# Mutating a nanobody against a response regulatory domain

The target was a response regulatory domain-containing protein from the Cyanobacteriota/Melainabacteria group.

Target sequence: MASILIIDDSAVQRVILRKILEKEGHDIIGDSSSGQDAIKLYKETKPDIVILDIVLYDANGIAILDELMNYDKQANVIMCSCTALRNVIAESIQLGAKGFMVKPVKSHLLLKTINKIMETNKSINESKNIS

Starting nanobody, numbered sequentially rather than by an antibody scheme: QVQLQESGGGLVQAGGSLRLSCAASGTIDMIIYEGWYRQAPGKERELVASINGLGIIDYADSVKGRFTISRDNAKNTVYLQMNSLKPEDTAVYYCAVRPLRGGVLIPSELYWGQGTQVTVSS

Predicted complex (target, then binder):
């Protein structure tokens, strides 16, 4: 189970994501159509995962990713895009994204990605407990 | 499924050259990262050379000036030209890639080849 913040300016996409994730027991603790709201919502909701659209009406999702990673080095951001552009994918990884998905989102692949991220979080917590 | 086929390893005298190849096949939309790693007996696997999706190349300090990584995107193949080989270059060399598959990339998941032995005799 993960707490999830969705930033995507498509109402249809937000509904699709919510349906997939809630069916699997994940908690959508915030959603917004505004990239400019992303940092504020991240601070307020402290999500396990952010699902972030690359193209937003008011912002560049790559720039938002950079801001999130600068605010919280441990932020887990999954980028979503309508297109598979090599440079965009590579920049997302370079900035610290933990996943990248091309729309339309396939439910089993989204859920696999979330599970992988949550497994890594367990490993980090176990390392901290050893000190 | 992604399959990596490495080739070009073998035995060579110090000062010699080898060219490694790694061909990727299977269900791949594109490859975002290609890397060569090596593991000598009793040591941890280390990065030798890599190319990311922005075309940025990174080399381990121990191989700079001697090794050159390159890729052929049309063939999904990455190469490592190894010149001026030294006995300390002896290791199993592994190809690793980070693919976009089925519209998804998970950066923490590298796909590995089985490795090819490089032995440099003095």
């Amino acid at each position: 189970m993960a707490s999830i913040l969705i930033i995507d300016d498509s109402a249809v996409q937000r509904v699709i994501l919510r349906k997939i994730l809630e069916k699997e027991g994940h908690d959508i603790i915030g959603d917004s159509s505004s990239g400019q709201d992303a940092i504020k919502l991240y601070k307020e909701t402290k999500p396990d995962i952010v699902i972030l659209d690359i193209v937003l009406y008011d912002a560049n999702g790559i720039a938002i990713l950079d801001e999130l990673m600068n605010y919280d080095k441990q932020a887990n951001v999954i980028m979503c895009s309508c297109t598979a552009l090599r440079n965009v994918i590579a920049e997302s990884i370079q900035l610290g994204a933990k996943g990248f998905m091309v729309k339309p989102v396939k439910s089993h692949l989204l859920l696999k990605t979330i599970n992988k991220i949550m497994e890594t979080n367990k490993s980090i917590n176990e390392s901290k407990n050893i000190s | 499924q992604v399959q990596l086929q490495e080739s070009g390893g073998g035995l060579v005298q110090a000062g010699g050259s080898l060219r490694l190849s790694c061909a990727a096949s299977g269900t791949i939309d594109m490859i975002i990262y290609e890397g060569w790693y090596r593991q000598a007996p009793g040591k941890e696997r280390e990065l030798v050379a890599s190319i990311n999706g922005l075309g940025i190349i990174d080399y381990a300090d121990s191989v700079k000036g001697r090794f050159t990584i390159s890729r052929d995107n049309a063939k999904n193949t990455v190469y490592l030209q190894m010149n001026s080989l030294k006995p300390e270059d002896t290791a199993v060399y592994y190809c690793a890639v980070r693919p976009l598959r089925g519209g998804v990339l998970i950066p923490s998941e590298l796909y590995w080849g089985q490795g090819t032995q490089v032995t440099v005799s003095s």

Nothing here was measured; every structure and every effect on binding is a prediction.

## Isoleucine 31 to tyrosine

Changing isoleucine 31 to tyrosine in CDR1 brought a large loss of predicted affinity. Ile31 had hydrogen-bonded through its backbone to the target's Arg86, and the variant had no reliable pose. Tyrosine has the same backbone, so its bulk may have disturbed the loop.

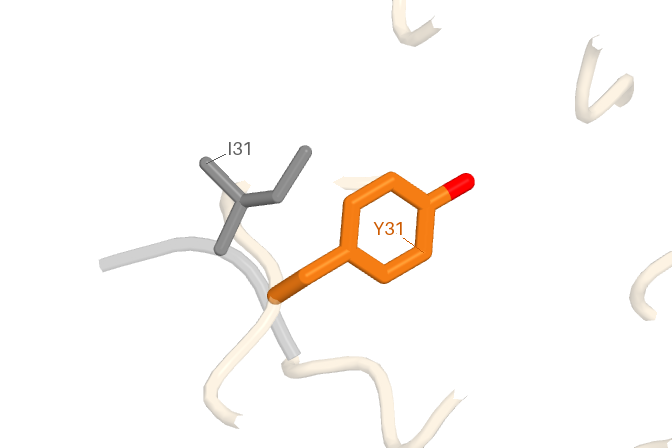
Isoleucine 31 to tyrosine, with no target residue close enough to draw; in close-ups, old side chains are gray, new ones orange and target residues blue. The close-ups each come from a single predicted structure, whose polar contacts are dashed; the description keeps to bonds found in a majority of the models.

## Leucine 105 to phenylalanine, isoleucine 106 to valine

With leucine 105 to phenylalanine and isoleucine 106 to valine, the nanobody was predicted to bind far worse. In CDR3, Leu105 had rested on the target's Ile93 and paired backbones with its strand residue Phe100, while Ile106 lay against its Thr113. No convincing complex formed, and either mutation could have been responsible.

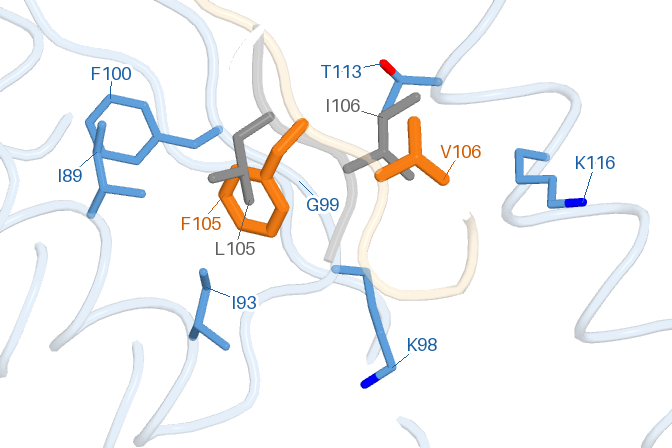
The mutations at 105 and 106, with target Ile89, Ile93, Phe100, Thr113 and Lys116.

## Leucine 54 to methionine, leucine 110 to glutamine

Together, leucine 54 to methionine and leucine 110 to glutamine boosted predicted affinity, giving a new running best. In CDR2, Leu54 had touched the target's helical Asn87 and Ala90; the longer, flexible methionine also reached Glu91 and Gln94. Binder position 110 made no steady contact either way, but nearby Glu109 gained a salt bridge to target Lys112, and both Glu109 and Ile106 now met target Lys116. The credit could not be divided between the mutations.

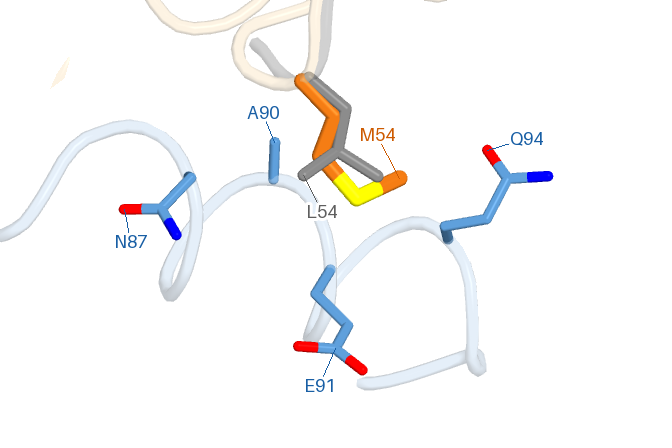
Leucine 54 to methionine, with target Asn87, Ala90, Glu91 and Gln94.

## Isoleucine 106 to tyrosine

The isoleucine 106 to tyrosine variant showed a steep drop in predicted affinity and could not be placed with confidence. Ile106 had fitted against the target's Thr113 and Lys116, a helical surface that probably suits a compact aliphatic group better than a long ring.

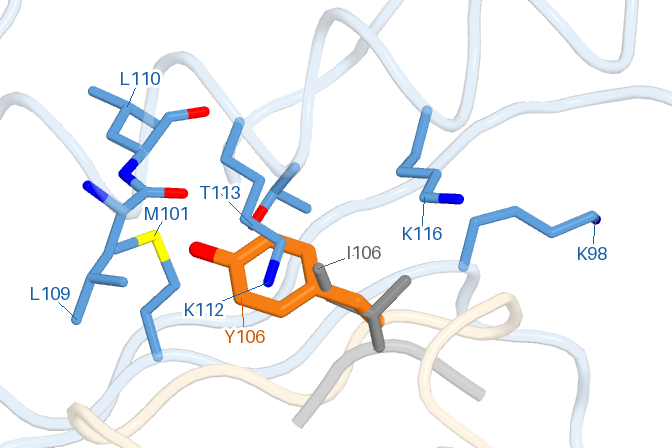
Isoleucine 106 to tyrosine, laid onto the earlier pose, with target Met101, Leu109, Thr113 and Lys116.

## Isoleucine 32 to valine, glycine 103 to alanine

For isoleucine 32 to valine with glycine 103 to alanine, the prediction was much weaker binding. Ile32 had covered the target's Arg86, Ile89 and Ala90, and Gly103 had made a backbone hydrogen bond with its Val102. No dependable pose remained. Valine might have left a gap, or alanine might have strained a turn that needed glycine.

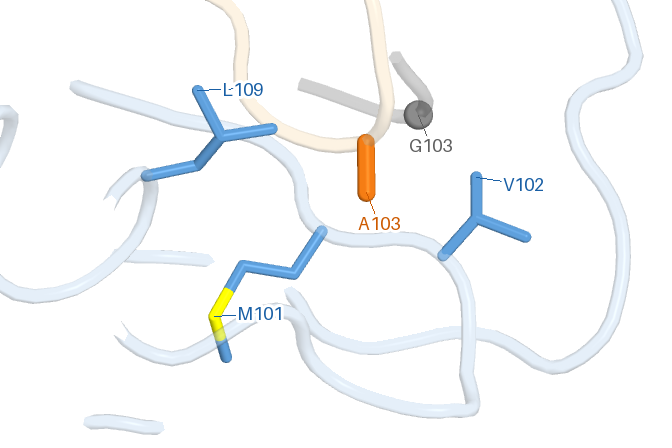
Glycine 103 to alanine, with target Met101, Val102 and Leu109.

## Leucine 105 to glycine

The leucine 105 to glycine mutation severely compromised predicted affinity, leaving no credible pose. Losing the side chain removed the hydrophobic cover for target Ile93 and probably loosened the backbone that paired with target Phe100.

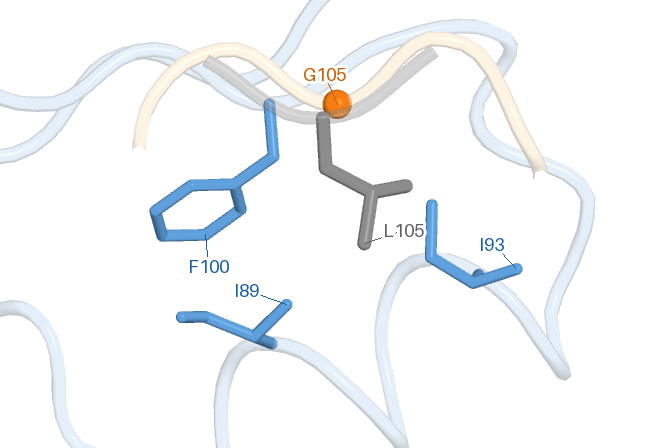
Leucine 105 to glycine, with target Ile89, Ile93 and Phe100.

## Isoleucine 31 to valine, aspartate 58 to asparagine

Isoleucine 31 to valine with aspartate 58 to asparagine left predicted affinity about level, and neither was kept. Val31, branched like isoleucine, preserved the backbone bond to target Arg86. Position 58 in CDR2 had no steady contact with or without its charge.

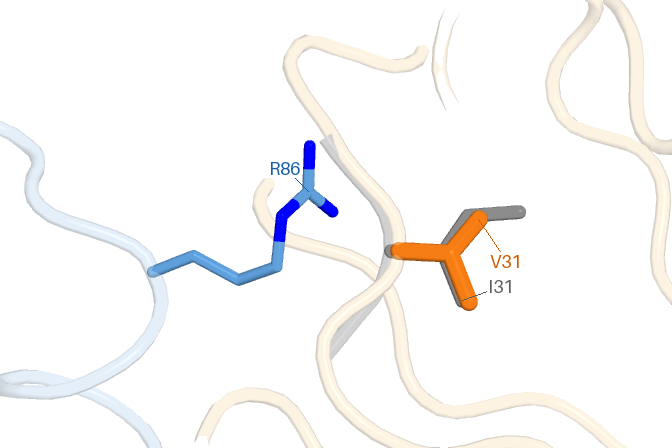
Isoleucine 31 to valine, with target Arg86.

## Glycine 102 to tryptophan, leucine 105 to histidine

Carrying glycine 102 to tryptophan and leucine 105 to histidine, the nanobody was expected to bind far less well. Gly102 had only grazed the target's Lys106 and Leu109, whereas Leu105 sat firmly on its Ile93. The variant had no settled pose. Polarity at 105 was a plausible cause, but the bulky tryptophan could not be cleared.

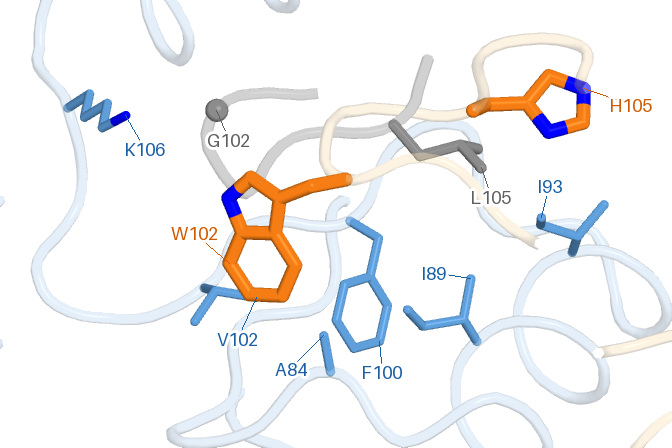
The mutations at 102 and 105, with target Ile89, Ile93, Phe100, Val102 and Lys106.

## Glycine 102 to histidine

The glycine 102 to histidine mutation raised predicted affinity and joined the running best. The contacts did not explain this: glycine had brushed the target's Lys106 and Leu109, and histidine brushed only Leu109. It may have steadied CDR3 by restricting the backbone.

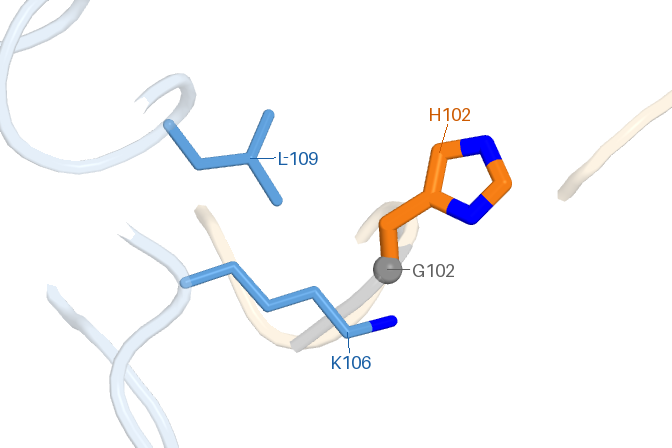
Glycine 102 to histidine, with target Lys106 and Leu109.

## Leucine 105 to glutamine

Leucine 105 to glutamine produced a large predicted loss, with no trustworthy pose. Glutamine is close to leucine in size, so the likely problem was a polar amide where leucine had met the target's hydrophobic Ile93.

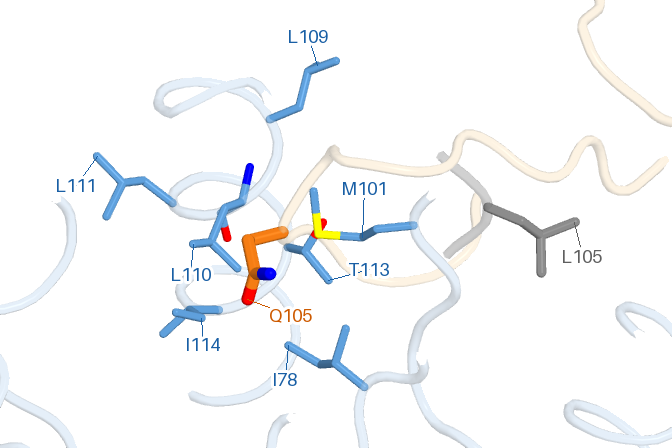
Leucine 105 to glutamine, laid onto the earlier pose, with target Met101, Leu109, Leu110 and Thr113.

## Glycine 103 to leucine, leucine 105 to isoleucine

The design with glycine 103 to leucine and leucine 105 to isoleucine was modelled as binding far worse, and its position was uncertain. Both original residues had made backbone bonds to the target strand, at Val102 and Phe100 respectively. Added bulk at 103 or altered branching at 105 could have upset that pairing.

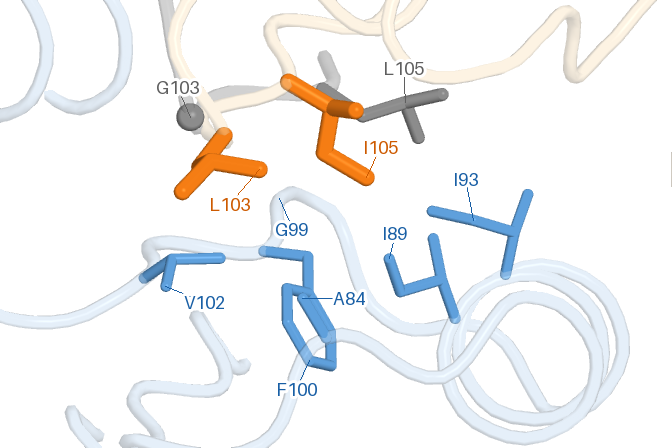
The mutations at 103 and 105, with target Ile89, Ile93, Phe100 and Val102.

## Glycine 53 to arginine

Mutating glycine 53 to arginine sharply reduced predicted affinity and left no clear pose. This CDR2 glycine had lightly touched the target's Arg86, Asn87 and Ala90. Arginine probably lacked room there, and would have brought a positive charge near Arg86.

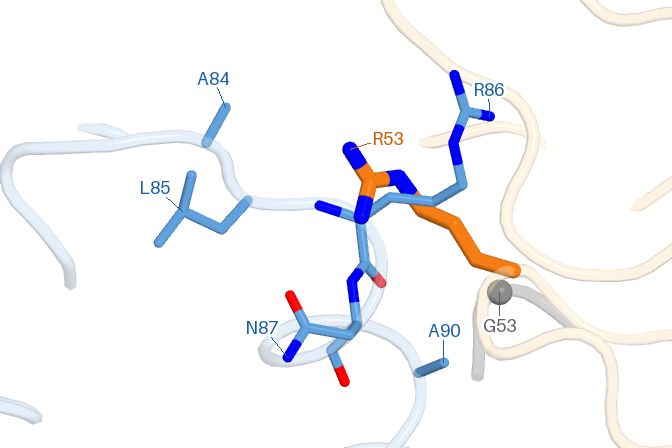
Glycine 53 to arginine, laid onto the earlier pose, with target Arg86, Asn87 and Ala90.

## Leucine 105 to tyrosine

Leucine 105 to tyrosine made little difference to predicted affinity and was not adopted. Tyr105 kept leucine's contacts with target Ile93 and Phe100 and added Ile89. Elsewhere, binder Leu100 reached target Val102, but binder Asn52 lost its hydrogen bond to target Gln94, perhaps offsetting the gains. A ring could evidently fit here, which cautioned against blaming phenylalanine's size for the earlier loss.

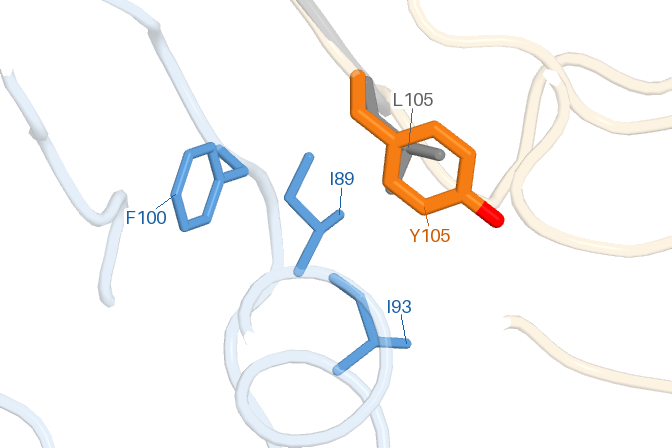
Leucine 105 to tyrosine, with target Ile89, Ile93 and Phe100.

## Methionine 54 to histidine, isoleucine 106 to tyrosine

With methionine 54 to histidine and isoleucine 106 to tyrosine, predicted binding was much poorer. His54 gained a hydrogen bond to target Glu91 but gave up methionine's contact with Gln94. Tyr106 still lay against target Thr113 and Lys116, and now hydrogen-bonded to Thr113. However, binder Asn52 lost its bond to Gln94, binder Glu109 lost its salt bridge to Lys112, and framework Arg71 came close to the target's like-charged Arg86. Tyr106 was the stronger suspect, having already been costly alone.

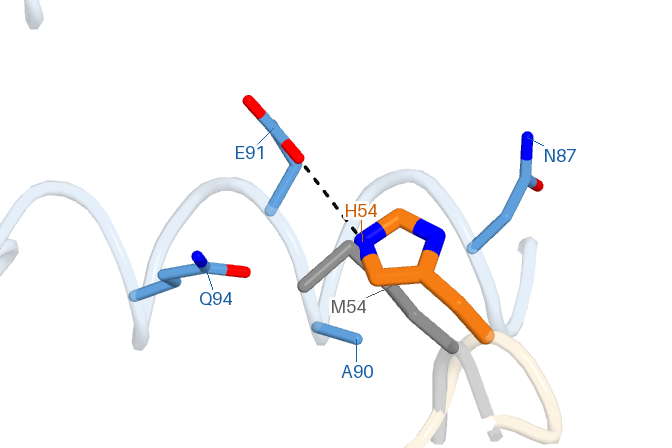
Methionine 54 to histidine, with target Asn87, Ala90, Glu91 and Gln94.

## Proline 107 to arginine

The proline 107 to arginine mutation improved predicted affinity and was carried forward. Arg107 retained proline's contacts with the target's Ile93 and Lys98 and added a backbone hydrogen bond to Lys98. Proline has no amide hydrogen to donate, so replacing it probably extended the backbone pairing, outweighing the like charges now sitting close together.

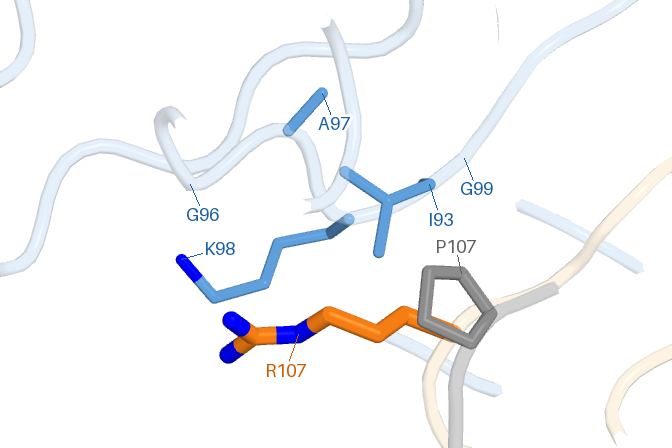
Proline 107 to arginine, with target Ile93, Gly96, Ala97, Lys98 and Gly99.

## Isoleucine 31 to valine, histidine 102 to glycine

Combining isoleucine 31 to valine with histidine 102 to glycine gave a loss of predicted affinity. The contacts offered no explanation: position 31 still bonded to target Arg86, and position 102 still skimmed target Leu109. Since Val31 had been tolerated before and His102 had helped alone, removing the histidine was the likelier cause.

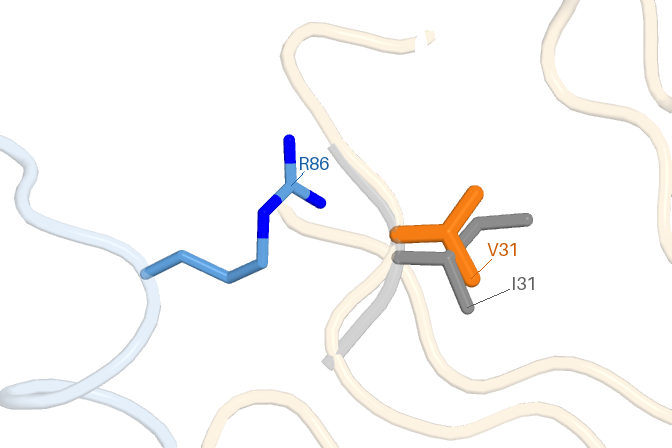
Isoleucine 31 to valine, with target Arg86.

## Arginine 107 to alanine

The arginine 107 to alanine variant was predicted to bind about as well, and the running best kept arginine. Ala107 lost the contact with target Ile93 and the unfavorable charge pairing, but still touched Lys98 and bonded to its backbone. Binder Glu109 no longer rested on target Lys116. The result suggested that the backbone bond, more than arginine's side chain, underlay the earlier gain.

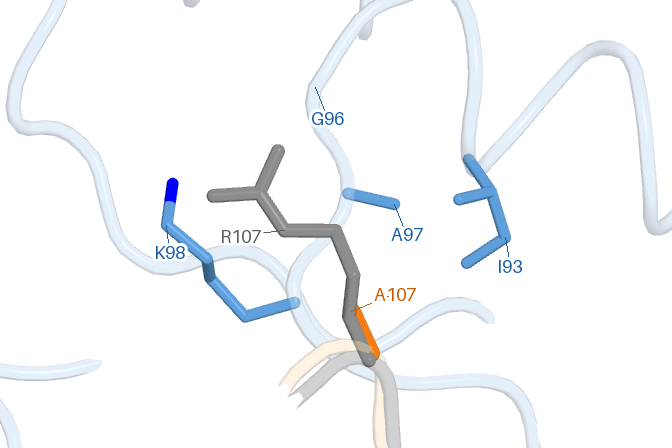
Arginine 107 to alanine, with target Ile93, Gly96, Ala97 and Lys98.

## Glutamate 34 to tyrosine, histidine 102 to glycine

Glutamate 34 to tyrosine with histidine 102 to glycine badly compromised predicted affinity. Position 34 in CDR1 had no steady target contact before or after. Position 102 lost its faint touch on target Leu109, and binder Glu109 slipped off target Lys116. These small changes hardly explained so large a drop; Tyr34 may have altered how the loops were supported, but it was never tried alone.

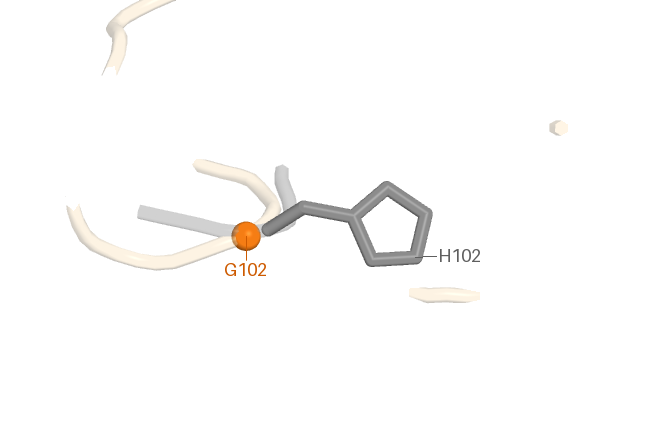
Histidine 102 to glycine, with the old binder laid onto the new pose and no target residue close enough to draw.

## The final design

The best design carried leucine 54 to methionine, glycine 102 to histidine, proline 107 to arginine and leucine 110 to glutamine. It had a confidently modelled interface and was predicted to bind far better than the starting nanobody.

Final sequence: QVQLQESGGGLVQAGGSLRLSCAASGTIDMIIYEGWYRQAPGKERELVASINGMGIIDYADSVKGRFTISRDNAKNTVYLQMNSLKPEDTAVYYCAVRPLRHGVLIRSEQYWGQGTQVTVSS

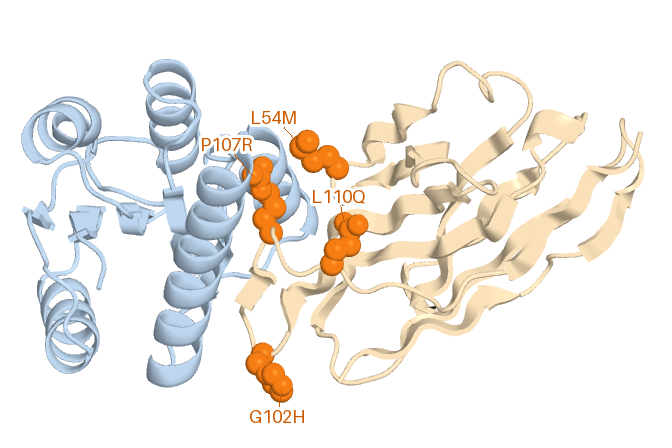
The final complex, with the target pale blue, the binder pale orange and the side chains that differ from the start as orange spheres.

## What this target wants from a binder

The predictions favored a CDR3 that ran along the target's strand, with binder residues 103, 105 and 107 bonding to the backbones of Val102, Phe100 and Lys98. Position 105 needed a substantial, largely hydrophobic side chain over target Ile93: leucine or tyrosine served, while glycine and glutamine did not. Isoleucine was preferred to tyrosine at 106, and arginine or alanine to proline at 107. Histidine helped at 102 despite minimal contact. Binder Val104 covered target Met101 and Leu109, and binder Glu109 supplied a negative charge for target Lys112 and Lys116.

Along the target helix from Arg86 to Gln94, the favored design used aliphatic residues at 31 and 32, glycine at 53 and methionine at 54, with Asn52 hydrogen-bonding to Gln94. The predictions argued against tyrosine at 31 and arginine at 53. Gly103 and Ile32 also looked safest left alone, although they were only ever changed alongside another residue.